# Fitting a minibinder to a LysR family regulator

The site on this LysR family transcriptional regulator from Microbacterium poses a problem of mixed chemistry. Small hydrophobic side chains lie among polar groups and positively charged arginines, so a binder must cover the greasy surface without stranding the polar atoms beside it. The structures here are computer models, and every effect on binding is a prediction drawn from them.

Target sequence: MLLRTSDSRPRRTWPSTSTTWPRATIPRSRASMVDLGVLKTFLAVIDSGSVVAAARERGYSPAAVSRQIGWLQRRMGVRFFEPDGRSIRPTSDALEFAVRARELVDEVNRFERYSSRFGAARR

Starting binder: MSKKELEKKLKAIKKYLKAKLDLDLDDDEVVDFVDSVEDFLIAGIIGNEARYQRLFNQINDEYDLDFKDPESAYDFFSDMLDEVDKQ

Structure prediction before any mutation:
């Protein structure tokens, strides 16, 4: 009678020299973070006043931009855009959020430049 | 916007719709169409999902269009209005 067929059959194709494989687990808290790409898309809409212009800048379709904005608003529980007649306008919350979002994006850019130079300086 | 400028934009939209969708609308119908499209685009960006889906279905049904999903319609209408505004 067999068994369990899910036995620990060795895998001959893998090198056995990597017995202490790092557990490359992403912290669960990172899954809850605001996406930097979405912040950049939000800022592009704020700065250009146009979903189409933001889409071109970010390399997305207009619908993809709209979905990212919708996701951000649902995640935050805040409306960043509202109807203004036949158009839209940013809310005061959007303008306030944009200030802080810009500061974060700028800091990330500075860190990316540091990181790039960090590795290059040590070679 | 002047009446002349509005008429120019509506004529450009009629031409676009005929060329791209084979849709023939008179002047009153084009106005109603644009109103529905603008409402649809606004619903999308402000995140009113129920209205977004409802307007997508209504536009497809009323004008006998066959956009496969709201995103395809969104992209088409966004590009149309952007192109017309450049004229």
């Amino acid at each position: 009678m067999l068994l369990r067929t899910s036995d620990s059959r060795p895998r001959r194709t893998w090198p056995s020299t990597s017995t202490t494989w790092p557990r490359a687990t992403i912290p669960r808290s990172r899954a809850s973070m605001v996406d930097l790409g979405v912040l950049k898309t939000f800022l592009a809409v704020i700065d250009s006043g146009s979903v189409v212009a933001a889409a071109r800048e970010r390399g997305y379709s207009p619908a993809a931009v709209s979905r990212q904005i919708g996701w951000l608003q649902r995640r935050m529980g805040v409306r960043f855009f509202e109807p203004d007649g036949r158009s839209i306008r940013p809310t005061s919350d959007a303008l306030e959020f944009a200030v802080r979002a810009r500061e974060l994006v700028d800091e990330v850019n500075r860190f990316e430049r540091y990181s790039s130079r960090f590795g290059a300086a040590r070679r | 916007m002047s009446k002349k400028e509005l008429e120019k934009k509506l004529k450009a939209i009629k031409k676009y719709l005929k060329a791209k969708l084979d849709l023939d609308l008179d002047d009153d119908e084009v106005v109603d169409f644009v109103d529905s499209v603008e409402d649809f685009l606004i619903a999308g960006i402000i995140g009113n999902e129920a209205r977004y889906q409802r307007l997508f279905n209504q536009i497809n049904d009323e004008y006998d269009l066959d956009f496969k999903d709201p995103e395809s319609a969104y992209d088409f209408f966004s590009d149309m209005l952007d192109e017309v505004d450049k004229q």

The 87-residue binder initially docks through helices 2 and 4. Helix 2 rests on target Val51, Ile69, Pro83 and Ile88 and forms salt bridges with Arg86, while helix 4 covers target Pro62 and Ala63. Each variant is compared with the parent sequence, the best design up to that point.

## 1. I45V and I46T

This pair outperforms the starting binder in silico and becomes the parent sequence. On helix 2, Val45 keeps isoleucine's packing against target Val51, Ser66, Ile69 and Ile88, along with its backbone hydrogen bonds to Ser66 and Gln73. Thr46 trades contact with target Pro83 for Phe81, stays against Glu82 and adds a backbone hydrogen bond to Gln73. Smaller branched side chains may seat the helix more closely, though neither replacement is tested alone.

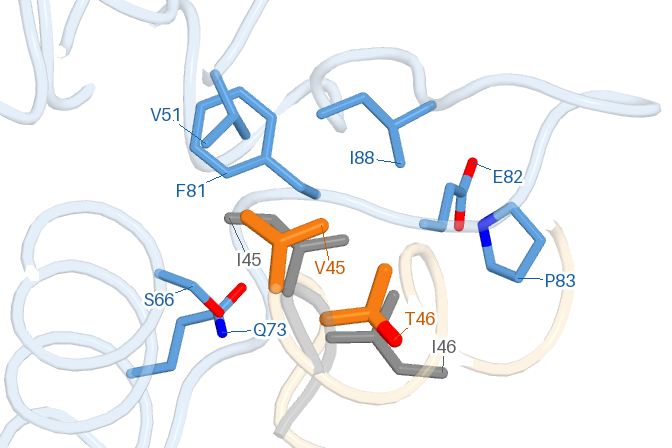
I45V and I46T near target Val51, Gln73 and Phe81, with old side chains gray, new ones orange and target residues blue. In every panel, a dashed line is a polar contact in that particular model; some don't hold up in repeat predictions, and the text doesn't count them.

## 2. G44H, D69S and L81V

The variant comes out far behind in the prediction, with no reliable docking arrangement. Only binder Gly44 had a steady contact, a backbone hydrogen bond to target Ser66. Histidine adds bulk there, but any of the replacements could be responsible.

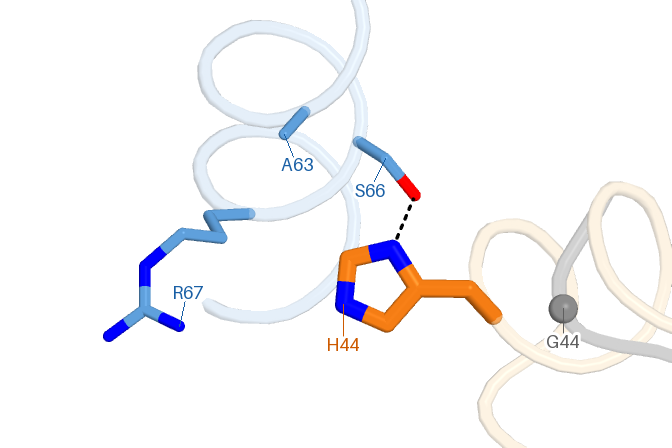
G44H beside target Ala63, Ser66 and Arg67.

## 3. Y74L

Y74L performs about level with the parent sequence in silico and is not kept. Tyr74 on helix 4 covers target Val51, Pro62, Ala63 and Ser66; the smaller leucine touches Ala63 and Arg67. As the binder shifts, its Asp75 gains a salt bridge to target Arg67, but its Gly44 and Val45 lose their hydrogen bonds to Ser66. Gains and losses appear to cancel.

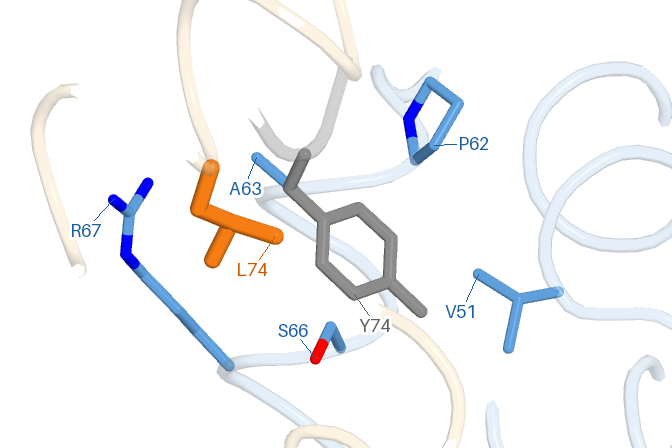
Y74L among target Val51, Pro62, Ala63, Ser66 and Arg67.

## 4. E38N, L41M and D85M

Together these underperform badly in silico, and the model finds no convincing placement. Neutral asparagine cannot keep binder Glu38's salt bridge to target Arg86. Binder Leu41 and Asp85 had no lasting contacts, yet their replacements may also contribute.

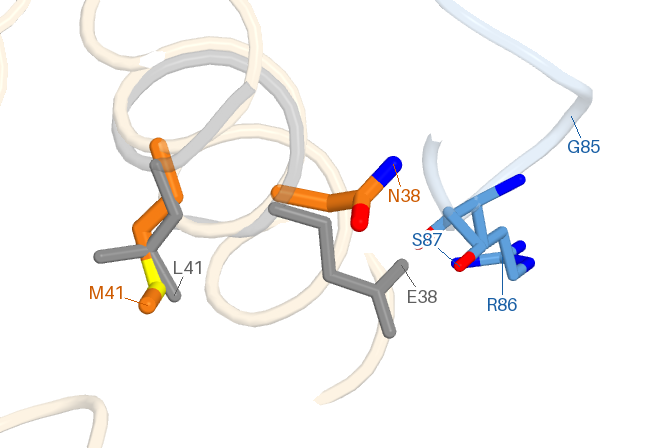
E38N and L41M laid onto the parent pose, near target Gly85, Arg86 and Ser87.

## 5. L81V

Alone, L81V comes out behind in the prediction. Neither side chain at this binder position holds a steady target contact, so the contacts offer no explanation. Valine's weaker preference for helices might unsettle helix 4.

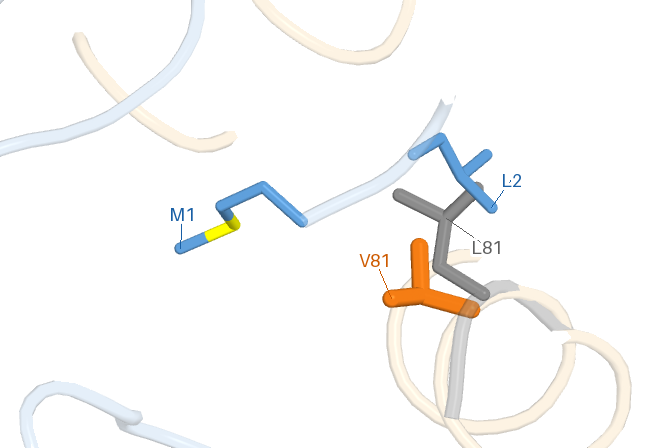
L81V with target Met1 and Leu2, the old binder laid onto the new pose.

## 6. G44H and N48D

The prediction puts this pair far behind, without a dependable pose. Binder loop residue Asn48 had no regular target partner, so suspicion falls again on histidine crowding the space beside target Ser66.

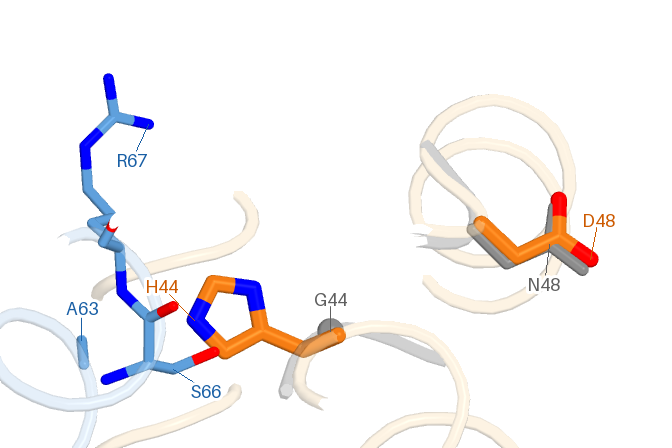
G44H and N48D laid onto the parent pose, with target Ala63, Ser66 and Arg67.

## 7. G44H and D69S

This variant also underperforms by a wide margin in silico. The binder docks differently, with His44 only grazing target Trp21 and the hydrogen bond to Ser66 gone. Binder position 69, in a loop, remains without steady contacts. This parent sequence seems unable to accommodate histidine at 44.

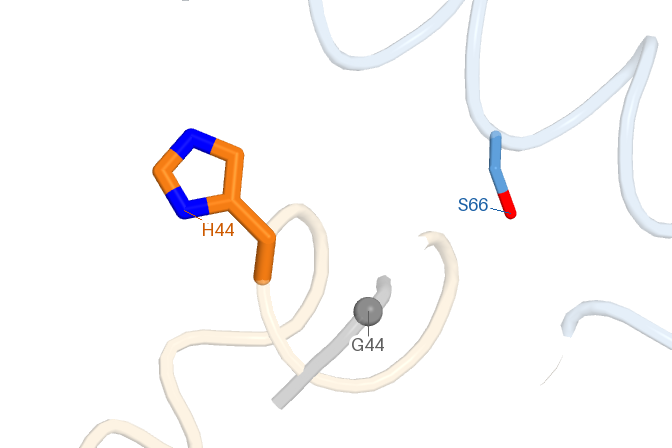
G44H shown with target Ser66.

## 8. E38A, I42M and E49K

These replacements come out behind in the prediction. Binder Glu38 and Glu49 forfeit salt bridges to target Arg86 and Arg74, respectively. In a different pose, Ala38 lies on target Pro62 and Ala63, and Met42 meets Val51, Ser66, Phe81 and Ile88, leaving the Pro83 and Arg86 surface that isoleucine covered. The new packing apparently does not repay the losses.

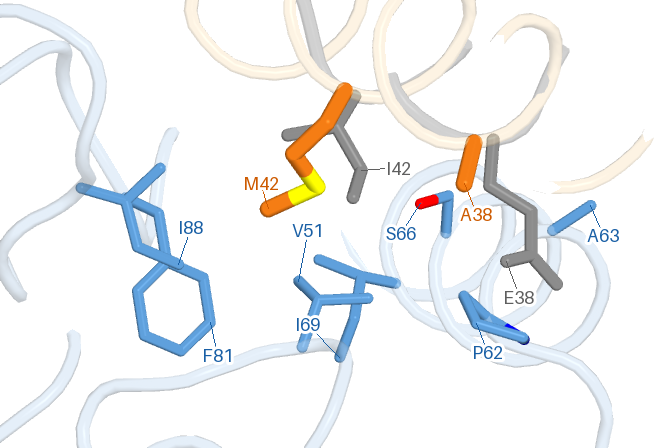
I42M and E38A near target Val51, Pro62, Phe81 and Ile88, the old binder laid onto the new pose.

## 9. K18A, G44H and Y74L

The combination outperforms the parent sequence in silico and takes its place. His44 now hydrogen-bonds to target Ser66 and packs against Ser66 and Arg67, while Leu74 touches only Ala63. The shifted binder gains a salt bridge from Asp75 to target Arg67 and packing from Leu41 to Val51, but loses its salt bridges from Glu38 and Glu49.

Tyr74 also touched target Ser66, so shrinking it plausibly makes room for histidine. That would explain why the earlier His44 variants, which all retained tyrosine, fared poorly. Ala18 on helix 1 has no steady contact, and its share is unknown.

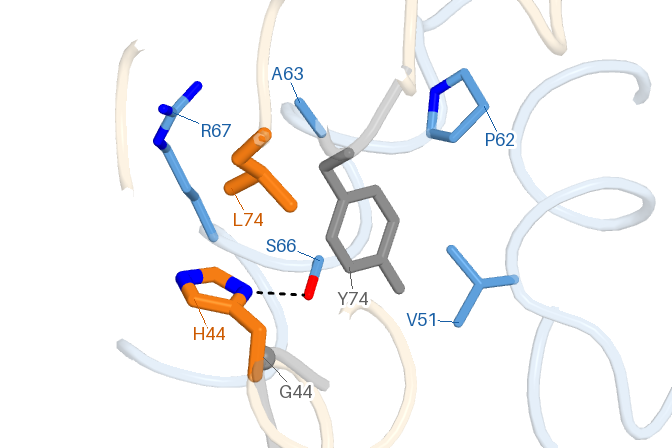
Y74L and G44H around target Ala63, Ser66 and Arg67.

## 10. D35V and L41N

In silico, this variant underperforms heavily and has no trustworthy pose. Valine removes binder Asp35's salt bridge to target Arg86, and polar asparagine replaces a leucine resting on target Val51. Either mismatch could be costly.

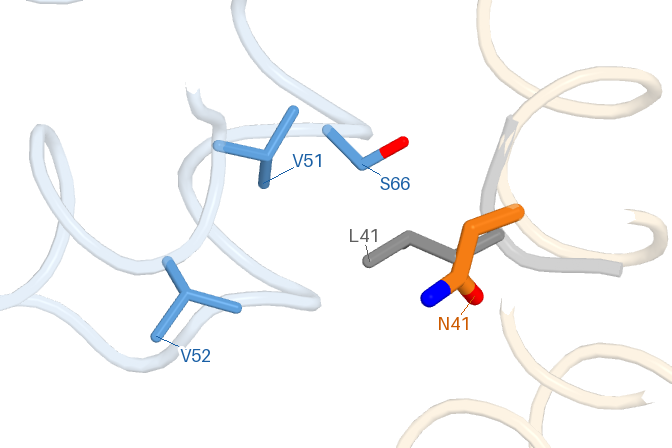
L41N laid onto the parent pose, near target Val51, Val52 and Ser66.

## 11. D35E, I42F and L74K

The variant lands far behind in the prediction, its docking unresolved. Glu35 preserves the charge facing target Arg86. Phenylalanine, however, may be too large for Ile42's place against target Pro83 and Ile88, and Lys74 brings positive charge close to target Arg67.

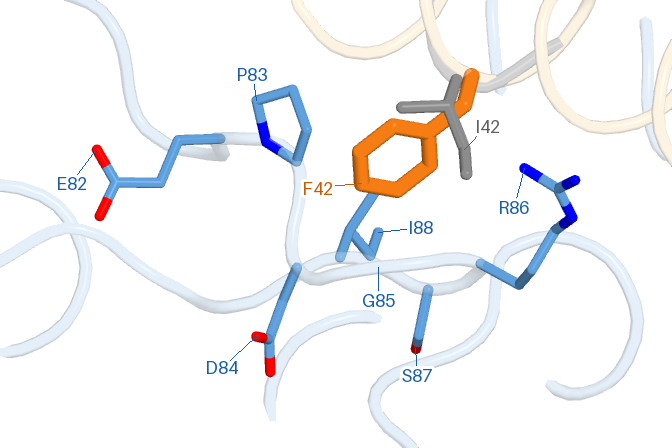
I42F laid onto the parent pose, beside target Pro83, Arg86, Ser87 and Ile88.

## 12. H44E

H44E alone underperforms sharply in silico, leaving no credible placement. An acid might seem a natural partner for target Arg67, but binder Glu71 and Asp75 are already nearby. Histidine's ring probably supplies packing and a hydrogen bond to target Ser66 without that extra negative charge.

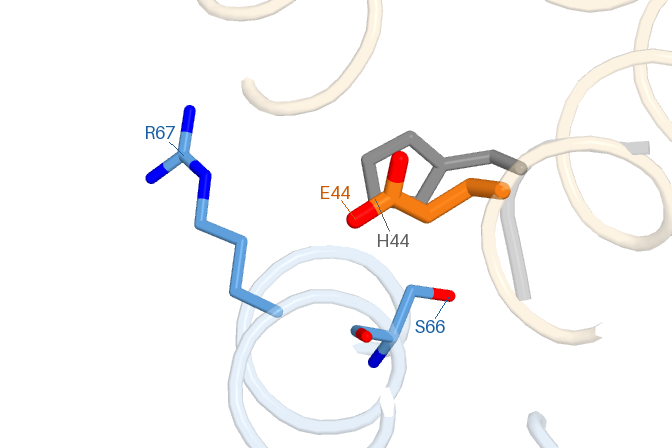
H44E next to target Ser66 and Arg67.

## 13. Q53E

Q53E comes out ahead in the prediction and is carried forward. This helix 3 position has no steady target contact before or after. The binder shifts, and its Leu81 now packs against target Val52. Added negative charge may suit the arginine-rich target, but no direct contact explains the gain.

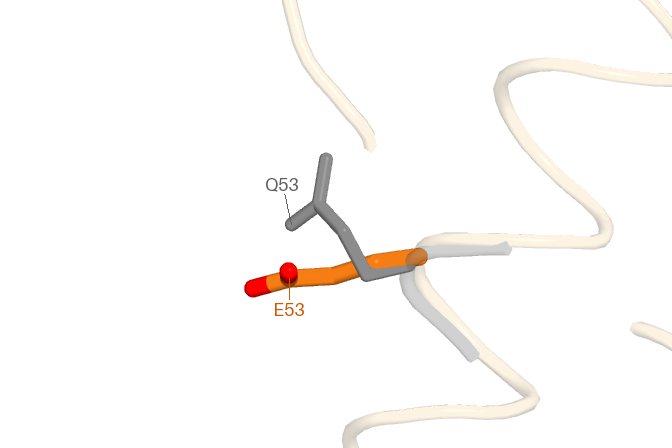
Q53E, with no target residue close enough to be drawn.

## 14. D24E and E38N

The pair outperforms in silico, and both replacements join the parent sequence. Binder Glu38, having lost its salt bridge, only brushes target Arg86; the shorter Asn38 hydrogen-bonds to that arginine's backbone. Unlike in variant 4, there is no bridge to sacrifice. Binder Asp35 stops packing on Arg86, and loop position 24 has no steady contact. The new hydrogen bond is a plausible, unisolated cause.

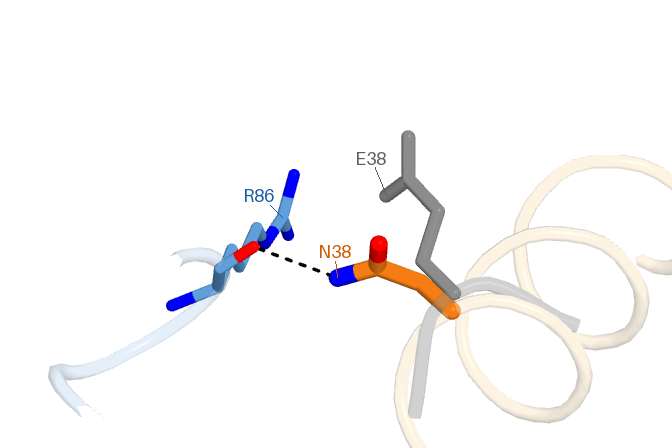
E38N beside target Arg86.

## 15. H44N, V45M and L74N

These come out far behind in the prediction, and no reliable pose emerges. Asparagines replace the ring against target Ser66 and Arg67 and the hydrophobic contact with Ala63. Methionine may also overfill the space among target Val51, Ile69 and Ile88, which accepts isoleucine or valine.

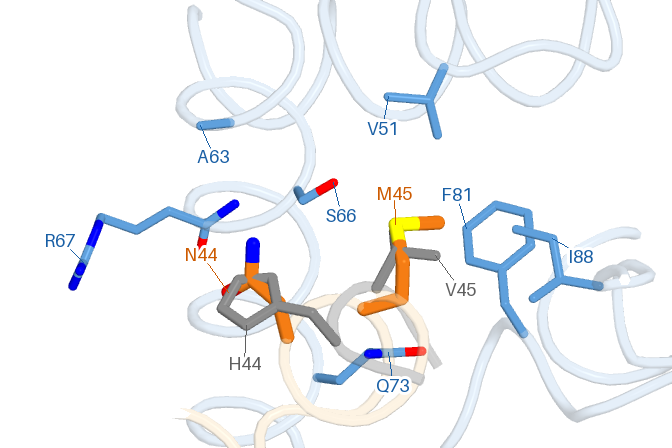
V45M and H44N near target Val51, Ser66, Arg67 and Ile88.

## 16. H44G and L74Y

Restoring both original residues underperforms greatly in silico. Gly44 regains its backbone hydrogen bond to target Ser66, and Tyr74 its broad packing. Yet the binder shifts, breaking the bond from Asn38 to target Arg86 and the bridge from Asp75 to target Arg67. The later replacements may depend on the pose that His44 and Leu74 support.

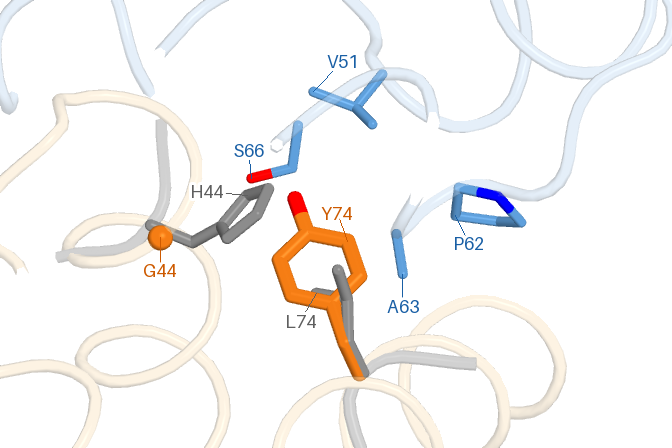
L74Y and H44G with target Val51, Pro62, Ala63 and Ser66, the old binder laid onto the new pose.

## 17. T46V, S78L and D82E

The prediction leaves this variant far behind, with its docking uncertain. Val46 removes a hydroxyl beside target Phe81, Glu82 and Pro83. Bulky leucine replaces Ser78, which fits against target Pro62 and hydrogen-bonds to the Ala63 backbone. Binder Asp82 made only glancing contact, so lost polar groups or crowding seem likelier causes.

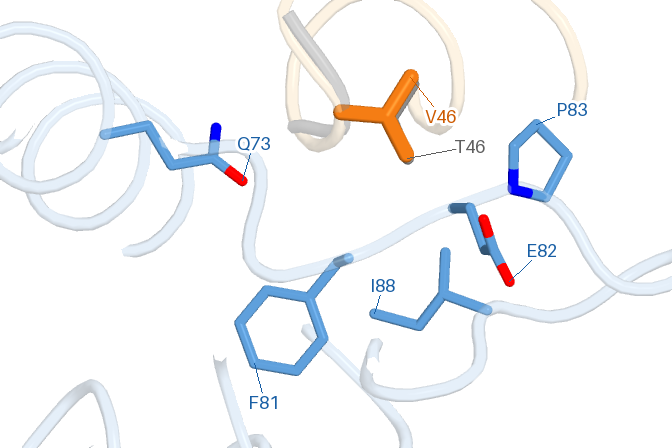
T46V laid onto the parent pose, near target Phe81, Glu82 and Pro83.

## What the target asks of a binder

Variant 14 is the best overall, far ahead of the start in the prediction and with a confidently modeled interface. It carries K18A, D24E, E38N, G44H, I45V, I46T, Q53E and Y74L.

Final binder: MSKKELEKKLKAIKKYLAAKLDLELDDDEVVDFVDSVNDFLIAHVTGNEARYERLFNQINDEYDLDFKDPESALDFFSDMLDEVDKQ

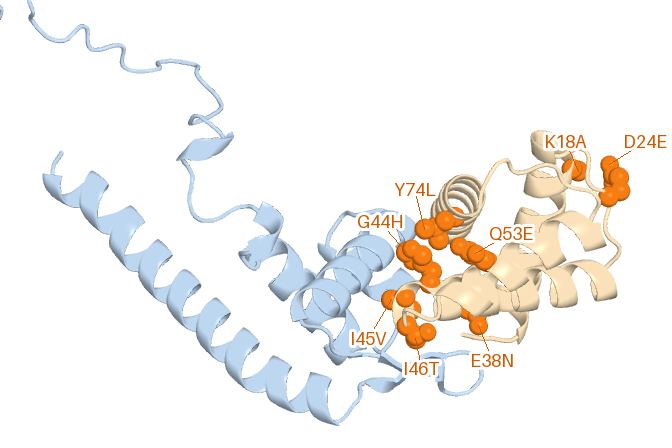
The final complex, with the target pale blue, the binder pale orange and side chains that differ from the start as orange spheres.

The predictions favor compact, branched side chains on binder helix 2: Ile42 against target Pro83 and Ile88, Val45 among Val51, Ile69 and Ile88, and Thr46 along Phe81 to Pro83. They favor His44 at target Ser66 when paired with Leu74 over Ala63.

Around this core, binder acids meet target arginines: Asp35 with Arg86, Glu71 and Asp75 with Arg67, and Asp85 with Arg56. Small polar residues, binder Asn38 and Ser78, bond to the target backbone.

The models argue against glutamate at binder position 44, His44 alongside Tyr74, and valine at 81. Less certainly, since these changes came in groups, they discourage larger side chains at 42, 45 and 78, polar ones at 41 and 74, and removing the acid at 35.